Scientist: The surface in question is a stretch of helices, mixing hydrophobic, polar and charged side chains, on a WXG100 family type VII secretion target from Ilumatobacter. The binder is a nanobody, and numbering runs sequentially along each chain, without an antibody scheme.

The target sequence is: MSGTHAVTPDELASLGGTLKAQIEAVNTIITSVDNPLGSIAWTGPAKEKFTQEWSGNFKSALVKLNEAFEVAGTDCERRAEGARIALG

The starting nanobody is: EVQLVESGGGLVQPGGSLRLSCAASGRTSLLKDMAWFRQAPGQEREFVAGIRLSDGSTLYADSVRGRFTNSRDNSKNTLYLQMNSLRAEDTAVYYCAADIVSRPPIGTGSINYYYWGQGTLVTVSS

The predicted pose of the binder on its target:
Amino acid sequence: MSGTHAVTPDELASLGGTLKAQIEAVNTIITSVDNPLGSIAWTGPAKEKFTQEWSGNFKSALVKLNEAFEVAGTDCERRAEGARIALG
Amino acid sequence: EVQLVESGGGLVQPGGSLRLSCAASGRTSLLKDMAWFRQAPGQEREFVAGIRLSDGSTLYADSVRGRFTNSRDNSKNTLYLQMNSLRAEDTAVYYCAADIVSRPPIGTGSINYYYWGQGTLVTVSS
């Protein structure tokens, strides 16, 4: 049975890149709704309600997720660089 | 979090000029597009001008094309709107907006922008 594996600087940097890569996937989800909303001729109370839900709830959650991915990814990269310097 | 703070509004005569500034702070590395919107009393917010941060390309509403110019200061995360040949119908609260996605063409609806400033008042009056 393998014991606990200590993470290497390269593994931390790779995780950081993976976390940041999710930002573009989330952005694609956002544009998938934003683009049709911007291009269709839709007015009235139902459009206003949908826009409020989308902007205030769904898009807001996706933006916060991207902020978390950016924070976590940057932290992984920072820790990877610190470990490389200490090993150097 | 991103914060947007507008400045440069004021009272100006028709034919005059103003330069608005929007200072962005916080996690600005996520921003892809920025824009100016304006809202006159009793009206909905309307798109004025947008800029893609990656390449500096711009889009203008027809009502301001040729009179207003978007530009930015790369070193200070600041977006500028130079407004020339001002008219009474340009009177409005001007808002800076920003978003973490970009789309071709630059988005002109308020739904396309997640972050908003509190606005700066521009009054064009004799």

Colleague: All the structures and binding changes here are computed predictions, not experimental observations.

Scientist: What does Y114A, in the nanobody's CDR3, do?

Colleague: It is predicted to be harmful, so the starting design remains the incumbent, our best so far. An aromatic ring is removed, but neither sequence can be placed reliably on the target, so contacts cannot explain the loss.

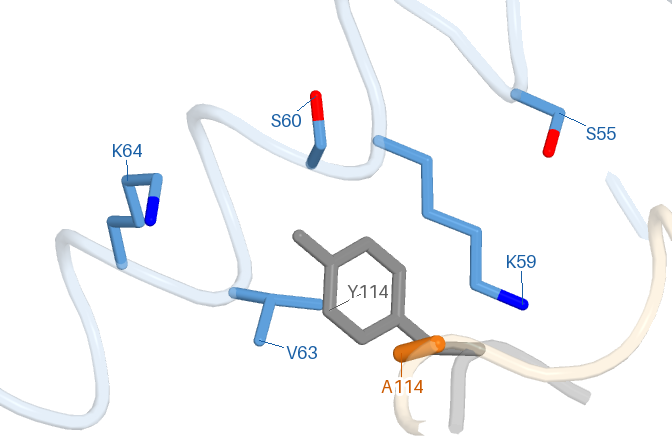
Y114A is shown with the old side chain in gray, the new one in orange, and target residues including S60 and V63 in blue. Here and below, any dashes link polar atoms that lie close in one sampled model; some don't hold up in repeat predictions, and the text doesn't count them.

Scientist: And K32Y, in CDR1?

Colleague: Predicted affinity is about the same, and the lysine stays. A positive charge gives way to an aromatic ring, with no dependable binding geometry for either.

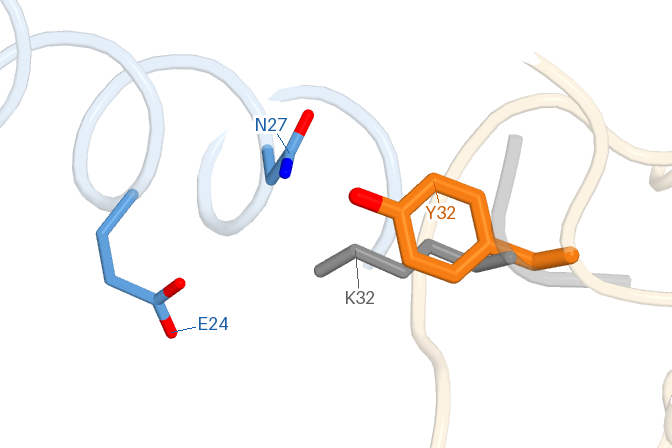
K32Y is shown with target E24 and N27.

Scientist: What about S29L/Y115I, spanning CDR1 and CDR3?

Colleague: That variant is expected to be a weaker binder and is dropped. Its placement is also uncertain, and the blame cannot be assigned to either substitution alone.

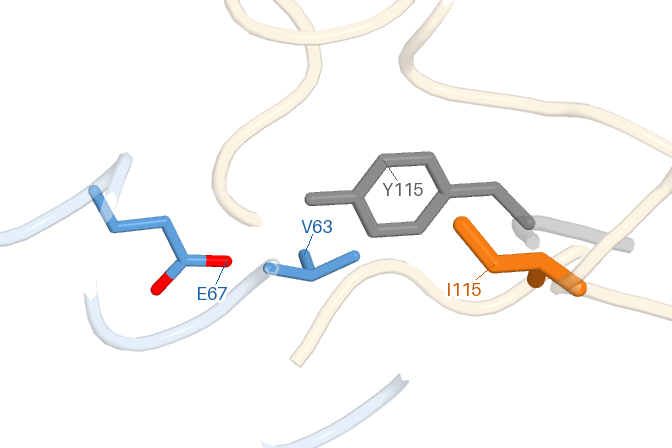
Y115I is shown with target V63 and E67.

Scientist: How does I111V fare in CDR3?

Colleague: It is predicted to be harmless but brings no gain, so isoleucine stays. The side chain is one carbon smaller, and the interface remains unresolved.

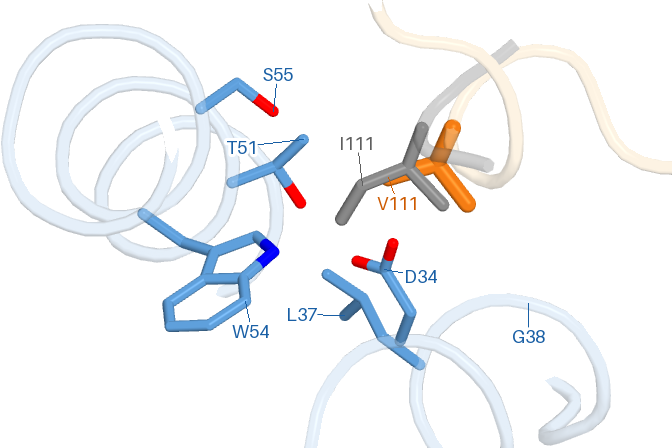
I111V is shown with target residues including L37, T51 and S55.

Scientist: And next door, N112F?

Colleague: Predicted affinity increases, and this variant becomes the incumbent. Where the asparagine version had no clear placement, the phenylalanine rests against target D34 and G38. Glycine has no side chain, so it plausibly leaves room for a flat ring to lie along the helix.

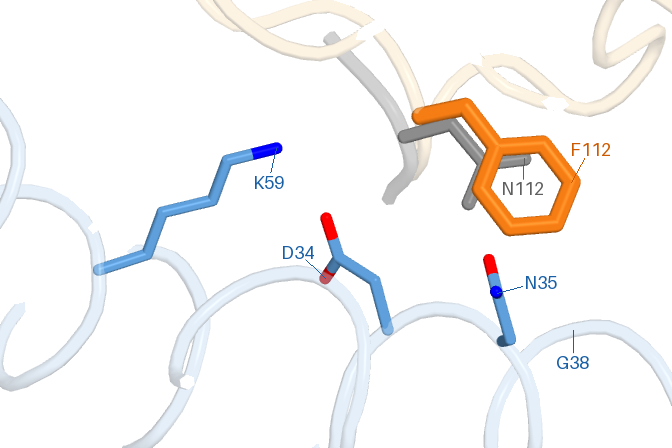
N112F is shown with target D34, N35, G38 and K59.

Scientist: With that in place, what does Y115W do?

Colleague: It is predicted to be helpful and is carried forward. The CDR3 tyrosine hydrogen-bonds to target E67, whereas tryptophan lies against target V63. Covering that hydrophobic side chain may outweigh losing both the hydrogen bond and a contact between binder I100 and target I30.

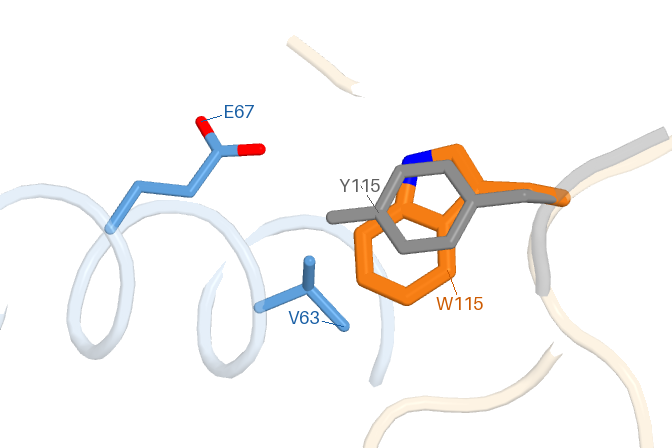
Y115W is shown with target V63 and E67.

Scientist: What happens with I100A, also in CDR3?

Colleague: Predicted affinity decreases, so the incumbent stands. The isoleucine nestles against target V63 and N66 while its backbone hydrogen-bonds to target N27. With alanine, the binding geometry becomes uncertain. Alanine has the same backbone, which suggests that the larger side chain helps seat the loop.

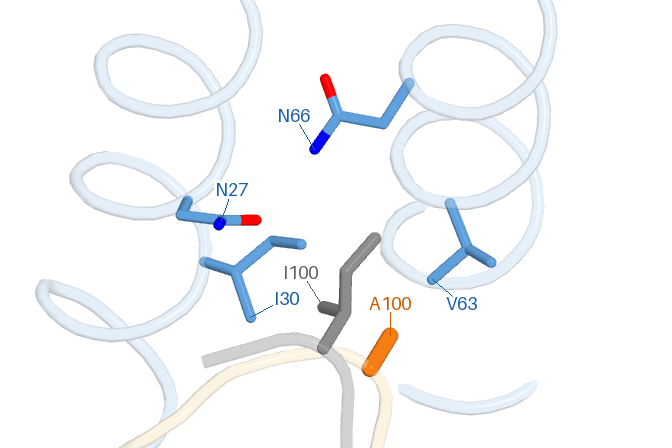
I100A is shown with target N27, I30, V63 and N66.

Scientist: And I111L?

Colleague: The variant is expected to bind about as well as the incumbent and is not adopted. Isoleucine touches target L37, while leucine meets target T51 and makes a backbone hydrogen bond to target S55. That looks like an even exchange.

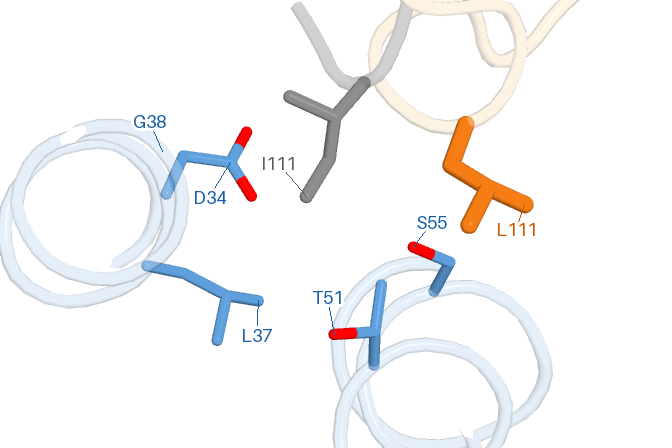
I111L is shown with target residues including L37, T51 and S55.

Scientist: What about V101Q/I111R, both in CDR3?

Colleague: The pair is predicted to be very harmful and is discarded. In the incumbent, V101 sits against target N27, I30 and T31, and I111 against target L37. The variant has no reliable placement. Long polar or charged side chains may suit these partly hydrophobic spots poorly, though neither substitution is tested alone.

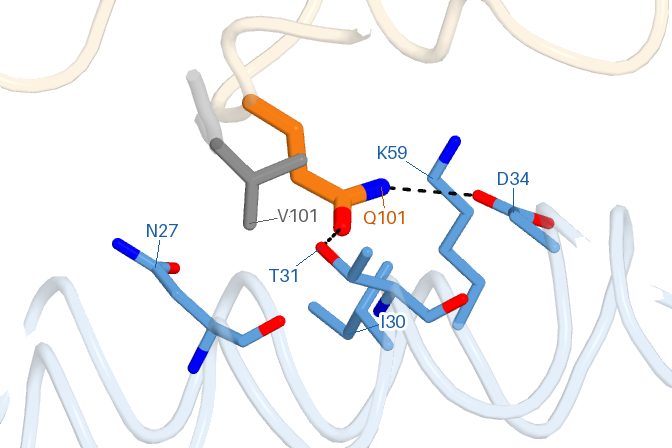
V101Q is shown with target residues including N27, I30 and T31.

Scientist: How does S29A/P104Q compare?

Colleague: It is expected to be a stronger binder, and both substitutions are kept. In CDR1, serine's hydrogen bond to target E70 gives way to a glancing touch from alanine. In CDR3, neither proline nor glutamine holds a lasting contact with the target. The contacts do not explain the gain, and neither change can claim it alone.

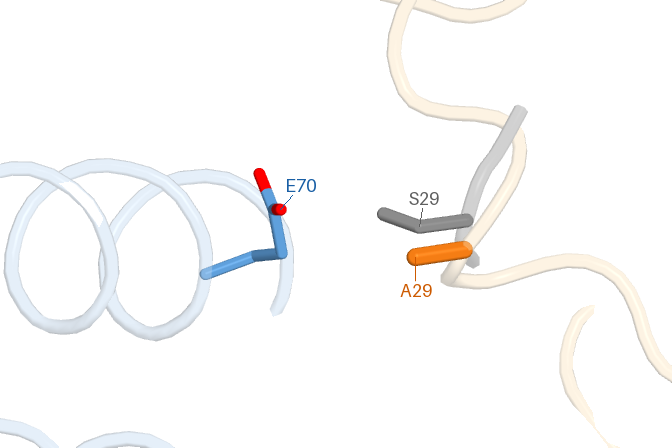
S29A is shown with target E70.

Scientist: What does D99Y/Y114L do in CDR3?

Colleague: Predicted affinity decreases sharply, and the incumbent stays. Binder D99 forms a salt bridge with target K59, despite lying near the similarly charged target D34. Binder Y114 hydrogen-bonds to target S60 and presses against both S60 and V63. With both replaced, the nanobody cannot be positioned with confidence, and either change could be responsible.

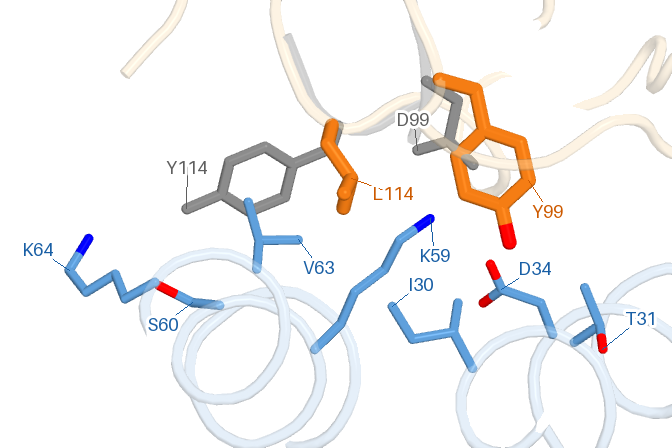
D99Y/Y114L is laid onto the earlier design's pose, with target residues including D34, K59, S60 and V63.

Scientist: And Y114L by itself?

Colleague: This variant is expected to be a far weaker binder too, and is dropped. Leucine lacks the ring and hydroxyl that tyrosine offers target S60 and V63, and the placement is again uncertain. Since alanine also fares poorly here, the site seems to favor tyrosine's size or hydrogen bonding. The effect of D99Y alone remains unknown.

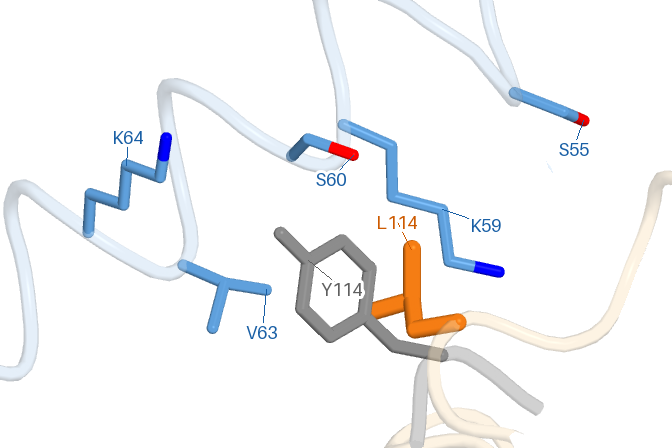
Y114L is shown with target residues including S60 and V63.

Scientist: What about R27L, in CDR1?

Colleague: The substitution is predicted to be helpful and joins the incumbent. Arginine makes a salt bridge with target E70 and touches target V71. Leucine gives up the bridge, keeps the valine contact and also leans on target E67. An exposed salt bridge often contributes little because water competes for both charges, so compact hydrophobic packing may be worth more here.

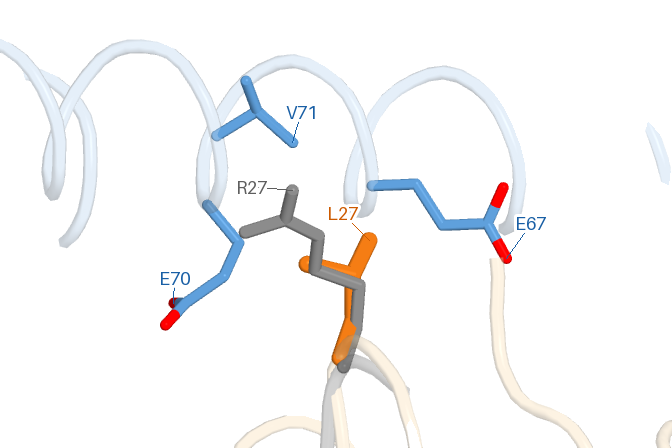
R27L is shown with target E67, E70 and V71.

Scientist: And L30A, in the same loop?

Colleague: Predicted affinity decreases greatly, so leucine stays. It reaches target I23, N66, E67 and E70, whereas alanine keeps no consistent contact. Elsewhere, binder K32 loses its salt bridge to target E24, and binder I100 its backbone hydrogen bond to target N27. Binder I111 shifts from target S55 to L37, and binder F112 picks up a contact with target D34 that had lapsed. The leucine appears to anchor the wider interface.

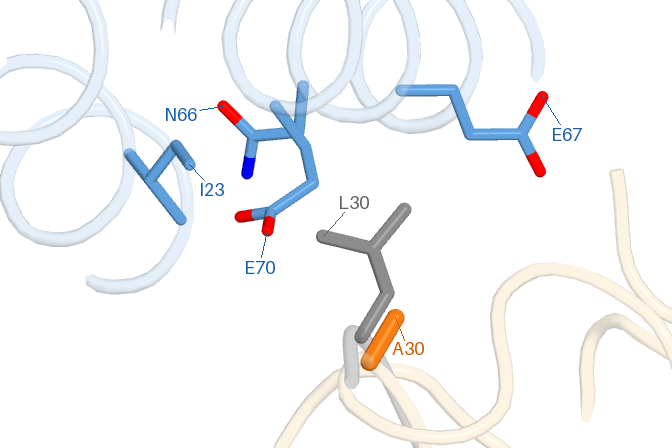
L30A is shown with target I23, N66, E67 and E70.

Scientist: What does S110D do?

Colleague: It is predicted to be harmless, with no real benefit, and is not kept. Neither serine nor aspartate steadily engages the target from this CDR3 position, which may be why the charge matters little.

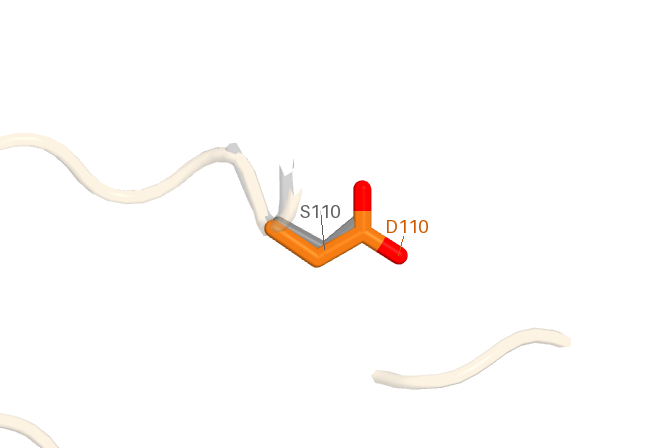
S110D is shown with no target residue close enough to be drawn.

Scientist: And R103L, in CDR3?

Colleague: Predicted affinity increases, making this variant the incumbent. Arginine lies against target D34 and hydrogen-bonds to its backbone, while leucine keeps only the packing. Meanwhile, binder Q104 gains a backbone hydrogen bond to target N35, and binder F112 regains its contact with target D34. The shorter side chain may let the loop settle more snugly on the helix.

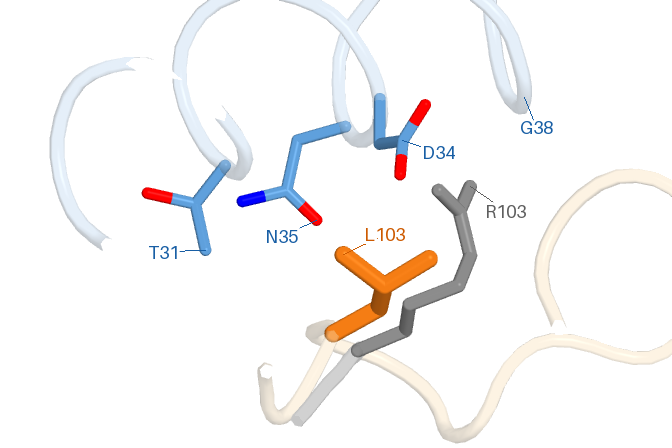
R103L is shown with target T31, D34, N35 and G38.

Scientist: Which design is best overall?

Colleague: That one, carrying R27L/S29A/R103L/P104Q/N112F/Y115W. It is expected to be a far stronger binder than the start, and its interface is modelled with confidence.

Its sequence is: EVQLVESGGGLVQPGGSLRLSCAASGLTALLKDMAWFRQAPGQEREFVAGIRLSDGSTLYADSVRGRFTNSRDNSKNTLYLQMNSLRAEDTAVYYCAADIVSLQPIGTGSIFYYWWGQGTLVTVSS

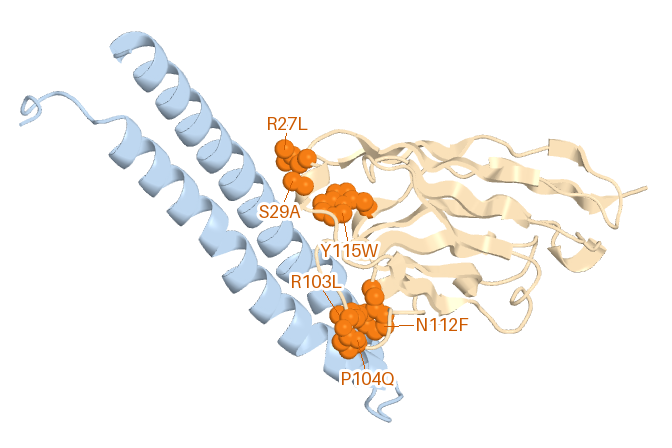
The whole final complex is shown with the target in pale blue, the binder in pale orange, and side chains that differ from the start as orange spheres.

Scientist: So what does this target want from a binder?

Colleague: The predictions favor hydrophobic side chains laid along its helices, even beside acidic residues. In CDR1, that means leucine at 27 against target E67 and V71, and leucine at 30 against target I23, E67 and E70. In CDR3, they favor isoleucine at 100 against target V63 and N66, and leucine at 103 against target D34. They also favor aromatic rings: phenylalanine at 112 over target D34, L37 and G38, tyrosine at 114 on target S60 and V63, and tryptophan at 115 on that same valine.

Binder V101 covers target N27, I30 and T31, and modelled salt bridges join binder K32 to target E24 and binder D99 to target K59, though their individual worth is unsettled. Binder position 111 tolerates similar aliphatic residues, and 110 tolerates aspartate. The predictions argue against trimming binder L30 or I100 to alanine, replacing Y114 with alanine or leucine, or putting glutamine at 101 together with arginine at 111.